# Designing a nanobody against a Daejeonella response regulator

The target is a response regulator receiver domain-containing protein from Daejeonella.

Target sequence: MTGTNNKRILIVDDNEDISQVVGMVLSDKGYDVHSHSTGADIISTVLNVNPDLILMDIMLGEYDGRELCTMLKDNEETSEIPILLVSGAHDLHPKQNRADGFISKPFDIDYLLLRVARTIN

Starting nanobody, numbered sequentially along the chain: QVQLQESGGGLVQPGGSLRLSCAASGSVSRKNVLGWYRQDPGKGRELVALIGASGLTAYAGSVKGRFTISRDNAKNTVYLEMSSLKPEDTAVYYCNAYRLISSGGSDNFWGQGTQVTVSS

The two are predicted to dock like this:
């Protein structure tokens, strides 16, 4: 059990209800879940958490998760961390980002878990 | 001294319906995610459904379309409406309260469980 429960996921979403629900689903599967409710200080947050996967909402108030994704991919210390972007609007410009994938809202438990598992491994 | 008290379990025929209730008291807050798990003897538990503080829901694929989770924040109570029940739904159902902690980790609280038996 402990061997399959080492992977760490950072959820970046300013909607607390989404972070808590997604956190419960992922924690149930043994992931070590952390959350950050803003785009502020994203580089330092990612370095402190040291996640194996980032779930990044595109609409983060005054921040755009696609721009934060680019920022993380341009930083040598964070560039190797896979990022899944989450939003209902991301289909408009899929080629303009360096994310490892997208998850459209709304989604169900099985779809979320499948996408996370395929990306984090 | 958290108390999660399940009720509403019982014996039902296939195709039948049941409503489970879970009343939360003590340290469980309206900000917790509330949920239902189920477990057969000798097996791991399975997440069935959960509901966030503002009503966001999620369901396991095996119950989607047949079960409905809801909460009454004034009573700090969560419900599971189960319909079109199958023998495979036979299990002990556990109420759960969850909260992701900002510094990492989580709080989890569990009820004692209520038996649901679907007899074919």
């Amino acid at each position: 059990m402990t061997g399959t429960n080492n992977k760490r996921i950072l959820i970046v979403d300013d909607n607390e209800d989404i972070s808590q629900v997604v956190g419960m689903v992922l924690s149930d599967k043994g992931y070590d879940v952390h959350s950050h409710s803003t785009g502020a200080d994203i580089i330092s947050t990612v370095l402190n958490v040291n996640p194996d996967l980032i779930l990044m909402d595109i609409m983060l108030g005054e921040y755009d998760g696609r721009e934060l994704c680019t920022m993380l991919k341009d930083n040598e210390e964070t560039s190797e961390i896979p990022i899944l972007l989450v939003s209902g609007a991301h289909d408009l410009h899929p080629k303009q980002n360096r994310a490892d994938g997208f998850i459209s809202k709304p989604f169900d438990i099985d779809y979320l878990l499948l996408r996370v598992a395929r990306t984090i491994n | 001294q958290v108390q999660l008290q399940e009720s509403g379990g019982g014996l039902v025929q296939p195709g039948g319906s049941l409503r489970l209730s879970c009343a939360a008291s003590g340290s469980v807050s309206r900000k917790n995610v509330l949920g239902w798990y189920r477990q057969d003897p000798g097996k791991g538990r399975e997440l069935v459904a959960l509901i966030g503080a503002s009503g966001l829901t999620a369901y396991a694929g095996s119950v989607k379309g047949r079960f409905t989770i809801s909460r009454d924040n004034a009573k700090n109570t969560v419900y599971l409406e189960m319909s079109s029940l199958k023998p495979e739904d036979t299990a002990v159902y556990y109420c759960n309260a969850y909260r992701l902690i900002s510094s990492g980790g989580s709080d989890n609280f569990w009820g004692q469980g209520t038996q649901v038996t679907v007899s074919s």

All structures and binding effects here come from computation, and none has been measured.

## The CDR2 turn and the CDR3 edge

The first candidate changes binder Ala53 to Lys, and the model expects essentially unaltered binding. Lys53 keeps the backbone hydrogen bond to target Asp17 and adds a salt bridge to target Glu16. That charge pair may barely repay the cost of shedding water. The starting design remains the baseline, the best design so far, on which each candidate is built.

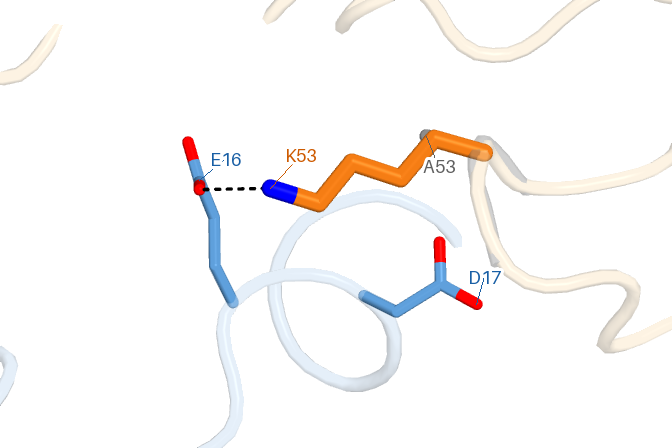
Ala53 to Lys beside target Glu16 and Asp17, with the old side chain gray, the new one orange and target residues blue. Dashes in these pictures mark polar contacts in a single prediction; only those that persist from model to model count as bonds in the text.

If Gly52 to Arg and Leu100 to Arg go ahead, the baseline is predicted to remain by far the better binder. Arg52 forms a salt bridge with target Asp17, and Arg100 bonds to the backbone of target Val33. However, binder Ala53 and Ser54 lose their backbone hydrogen bonds to that aspartate, suggesting that the bulk at 52 displaces the turn.

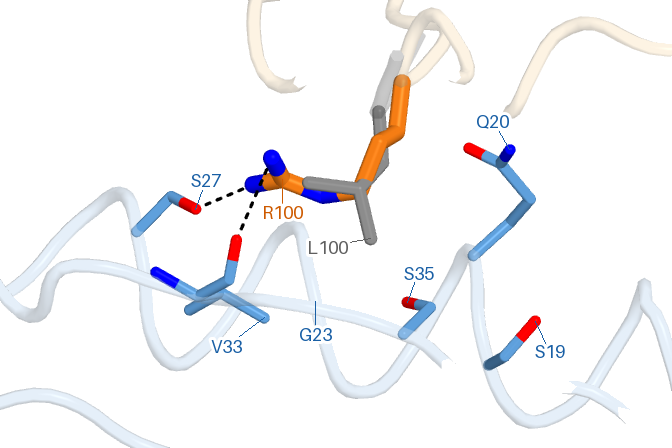
Leu100 to Arg near target Gln20, Gly23 and Val33.

The Ser54 to Gly form is predicted to grip the target more tightly, and it becomes the baseline. The serine's side-chain hydrogen bond to target Asp17 goes, but its backbone bond stays and binder Gly55 adds another. The turn probably settles more closely around the carboxylate, which suits backbone NH donors.

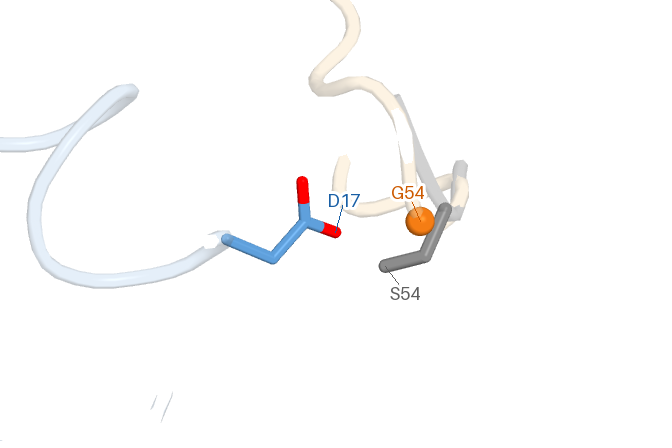
Ser54 to Gly beside target Asp17.

Against the baseline, the candidate with Arg99 to Thr and Ser102 to Leu loses on predicted affinity. Thr99 gives up the salt bridge to target Glu16 and only grazes target Gln20, while Leu102 finds no lasting partner. Either the lost charge pair or an unburied leucine could be responsible.

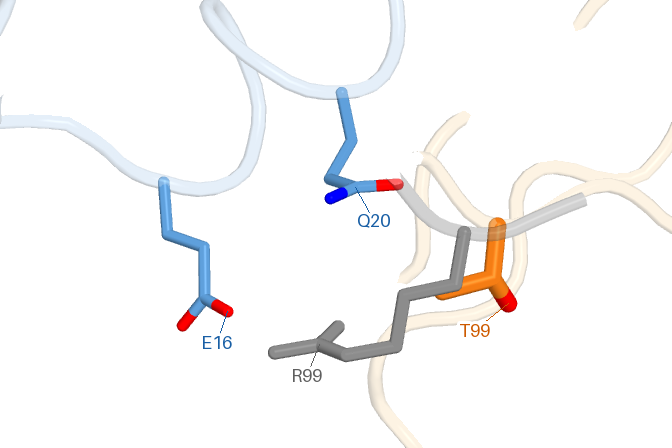
Arg99 to Thr with target Glu16 and Gln20.

Pairing Tyr59 to Phe with Arg99 to Met basically leaves predicted binding where it is, so the baseline stays. The same salt bridge disappears, but backbone hydrogen bonds form from binder Phe59, Ser102 and Ser103 to target Ile109, Ser35 and His34, respectively. Either these compensate or the bridge is worth little.

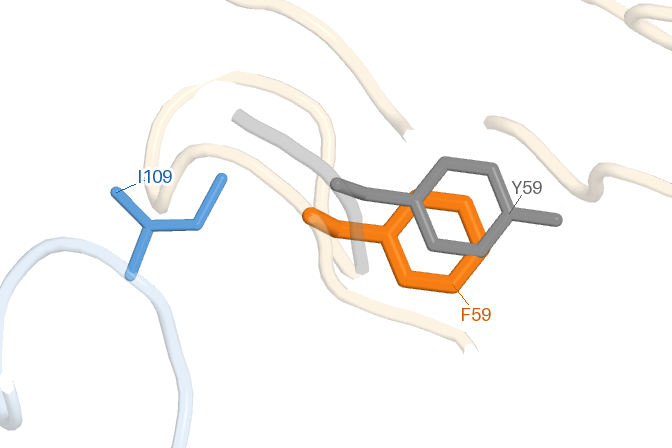
Tyr59 to Phe beside target Ile109.

## The helix face around target Met24

For Leu50 to Phe with Gly55 to Glu, the computed verdict on binding is unfavorable. Phe50 extends its packing from target Met24 to Val21 and Val25, but binder positions 53, 55 and 56 lose their backbone bonds to target Asp17. Glu55 plausibly repels the aspartate, though the larger ring could also shift the loop.

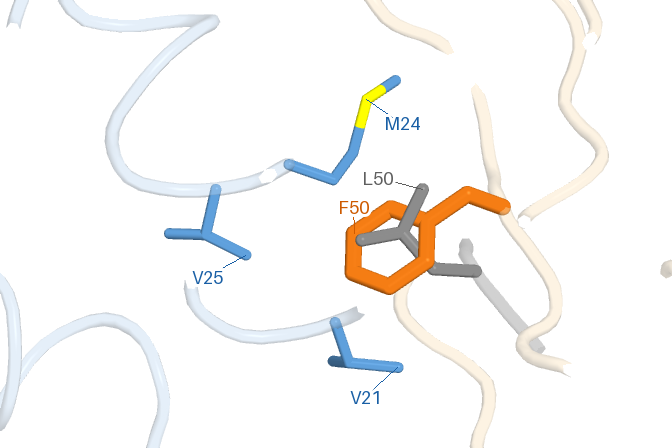
Leu50 to Phe against target Val21, Met24 and Val25.

Given Tyr98 to Val and Leu100 to Thr, the model expects diminished binding. Tyr98 lies across target Gly23, Met24 and Ser27, whereas valine reaches only the methionine and makes no hydrogen bonds there. Thr100 loses the packing against target Val33 and the backbone bond to target Gln20. Binder Tyr37 also lets go of target Met24 and loses its hydrogen bond to target Asp28. The smaller side chains seem unable to cover this surface.

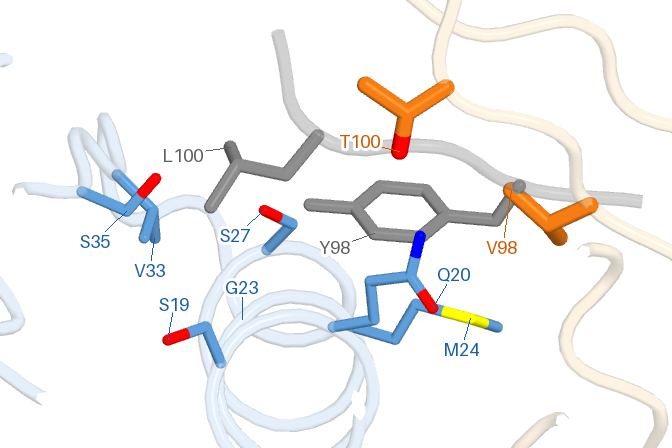
Tyr98 to Val and Leu100 to Thr near target Gln20, Gly23, Met24, Ser27 and Val33.

With Ala58 to Ile and Tyr98 to Phe, the candidate is predicted to outperform the baseline, and both changes carry forward. Ile58 spans target Val21 and Ile109, where alanine reaches only the latter. Phe98 keeps the ring's packing without the hydrogen bonds to target Gly23 and Ser27, and binder Leu100 settles against target Gln20 and Gly23. Better nonpolar coverage may outweigh the lost bonds, though neither change can take sole credit.

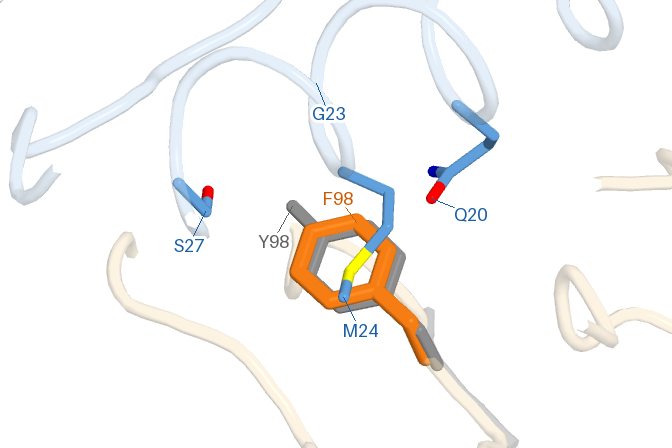
Tyr98 to Phe over target Gln20, Gly23, Met24 and Ser27.

The form with Ile58 to Met and Leu100 to Phe grips about as tightly in the model, and it is not adopted. Met58 adds contacts with target Val25, Phe107, Asp108 and Leu112. Phe100 spreads onto target Met24 and Ser27, while binder Phe98 loses target Gly23 and Ser27. The two rings may be competing for one surface, offsetting any gain.

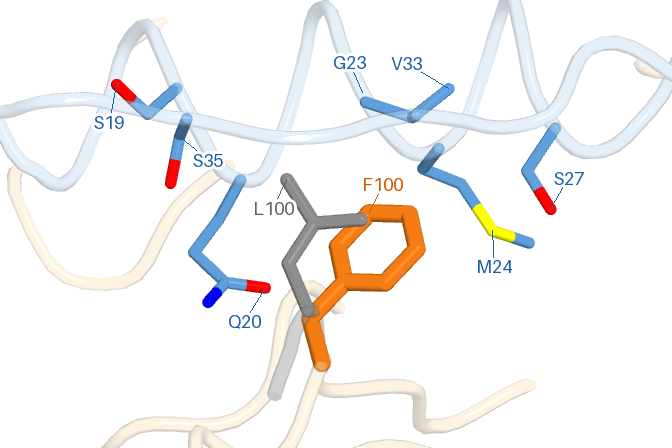
Leu100 to Phe near target Gln20, Gly23, Met24, Ser27 and Val33.

## The surroundings of target Asp17

The candidate with Leu56 to Lys and Leu100 to Thr loses heavily to the baseline on predicted affinity. No reliable bound arrangement emerges, so its contacts cannot be read. In the baseline, Leu56 rests on target Asp17, Ile18 and Val21, and Leu100 on target Gln20, Gly23 and Val33. Making both polar likely weakens two hydrophobic anchors at once.

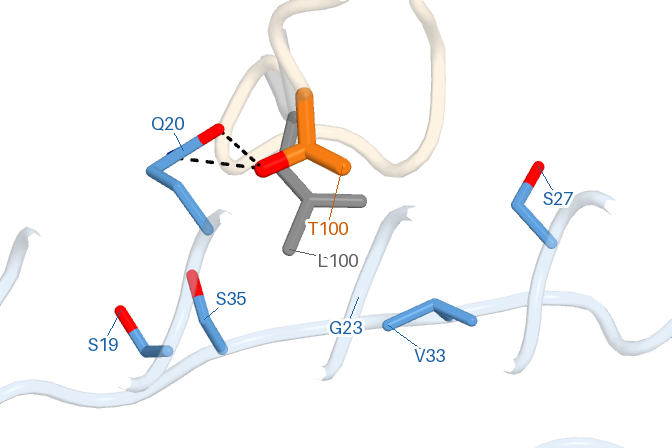
Leu100 to Thr, shown with target Gln20, Gly23 and Val33.

Together, Ala53 to Ile and Gly105 to Pro push predicted binding sharply downward. Ile53 keeps its backbone bond to target Asp17 and leans on target Glu16, while position 105 stays marginal to the interface. Binder Leu100 loses its packing against target Gln20 and Gly23. Proline's rigid backbone may distort CDR3, but the isoleucine cannot be cleared of blame.

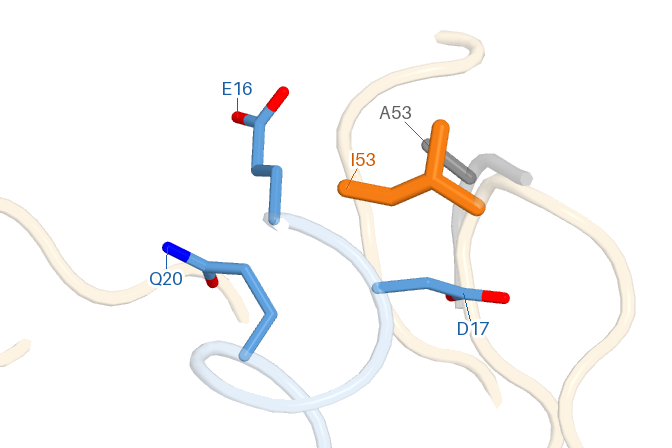
Ala53 to Ile beside target Glu16, Asp17 and Gln20.

For Gly55 to Asn with Ile58 to Val, the computed call is neutral, and the baseline stands. Asn55 preserves the backbone bond to target Asp17, and Val58 still reaches target Val21 and Ile109. Position 55 apparently accepts an uncharged side chain, which fits the idea that glutamate's charge is a problem there.

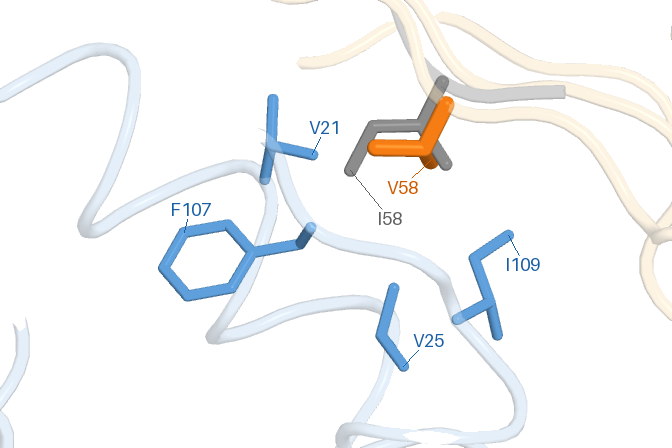
Ile58 to Val among target Val21, Val25, Phe107 and Ile109.

Given Ala53 to Arg alone, the model expects weaker binding. Arg53 makes the same backbone bond to target Asp17 as alanine and gains no salt bridge. The contacts do not explain the loss, but nearby acidic residues evidently do not guarantee a reward for positive charge.

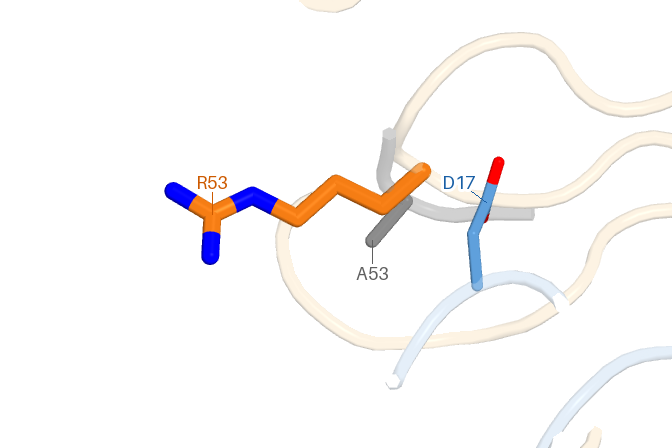
Ala53 to Arg beside target Asp17.

If Gly54 to Leu and Gly105 to His go ahead, the candidate is predicted only to match the baseline, so neither is kept. Leu54 retains the backbone bond to target Asp17 and also rests against it. His105 has no stable partner, and binder Leu100 slips off target Gly23. Glycine therefore seems optional at 54, and the earlier gain may owe more to removing serine.

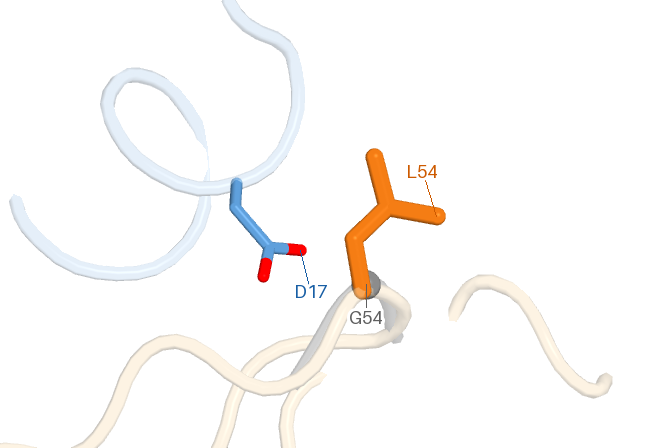
Gly54 to Leu beside target Asp17.

## The patch between target Val21 and Ile109

The form with Leu56 to Val and Ile58 to Met is predicted to hold the target more tightly, and it becomes the baseline. Val56 keeps the leucine's contacts with a shorter side chain. Met58 again reaches beyond target Val21 and Ile109 to Val25, Phe107, Asp108 and Leu112. Binder Leu47 picks up target Val25, and binder Tyr37 regains its hydrogen bond to target Asp28. Flexible methionine seems to suit this patch, though its earlier tie alongside Phe100 suggests that the accompanying change matters.

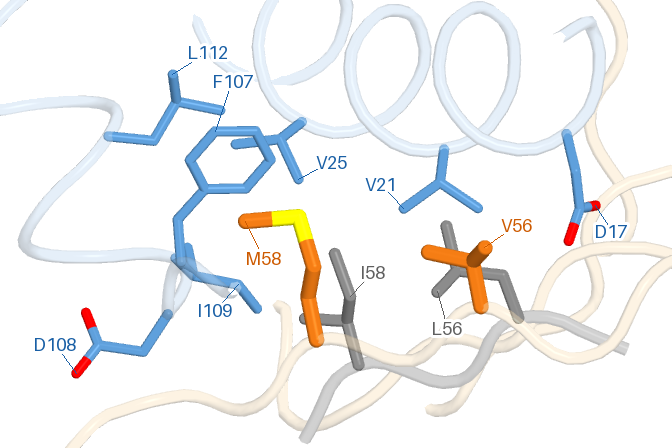
Ile58 to Met and Leu56 to Val with target Asp17, Val21, Val25, Phe107, Ile109 and Leu112.

Against this baseline, Leu50 to Ile with Met58 to Phe loses on predicted affinity. Ile50 no longer reaches target Val25 or Ile109, and Phe58 misses target Asp108 and Leu112. The backbone bond between binder Tyr59 and target Ile109 also breaks. Both replacements are hydrophobic, so shape is the likely problem.

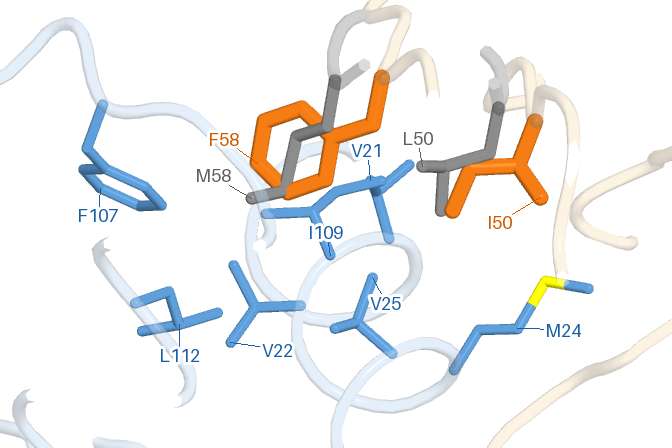
Met58 to Phe and Leu50 to Ile among target Val21, Met24, Val25, Phe107, Ile109 and Leu112.

## The whole interface

The best design carries Ser54 to Gly, Leu56 to Val, Ala58 to Met and Tyr98 to Phe. It is predicted to bind far better than the starting nanobody, with a confidently modelled interface.

Final sequence: QVQLQESGGGLVQPGGSLRLSCAASGSVSRKNVLGWYRQDPGKGRELVALIGAGGVTMYAGSVKGRFTISRDNAKNTVYLEMSSLKPEDTAVYYCNAFRLISSGGSDNFWGQGTQVTVSS

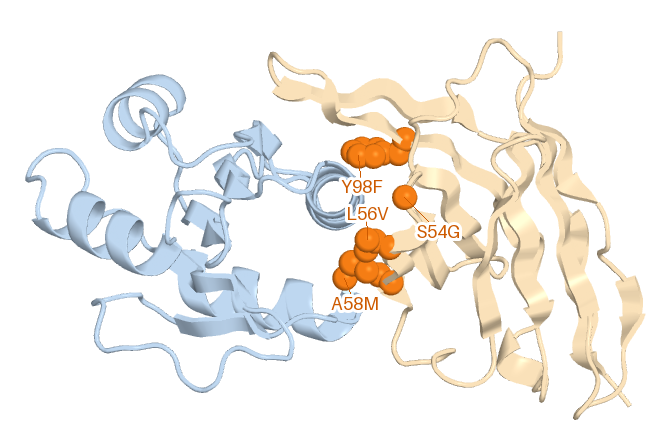
The final complex, with the target pale blue, the binder pale orange and side chains that differ from the start as orange spheres.

The predictions favor a binder that cups target Asp17 with the backbone of positions 53 to 56. Alanine at 53 and glycines at 54 and 55 serve well, although Leu54 and Asn55 are tolerated in the pairs tried.

Beside that turn, they favor well-fitted nonpolar side chains. Binder Leu50, Val56 and Met58 cover the surface running from target Ile18, Val21 and Val25 to Ile109. In CDR3, an aromatic ring at 98 lies over target Gly23, Met24 and Ser27 with no apparent need for a hydroxyl, and leucine at 100 covers target Gln20 and Val33.

The predictions argue directly against arginine at binder position 53. With less certainty, because these changes come in pairs, they also disfavor bulk at 52, negative charge at 55, polar residues at 56 or 100, a small residue at 98, proline at 105, and replacing Leu50 or putting a rigid ring at 58. Extra salt bridges appear to count for less than keeping the backbone bonds and hydrophobic fit intact.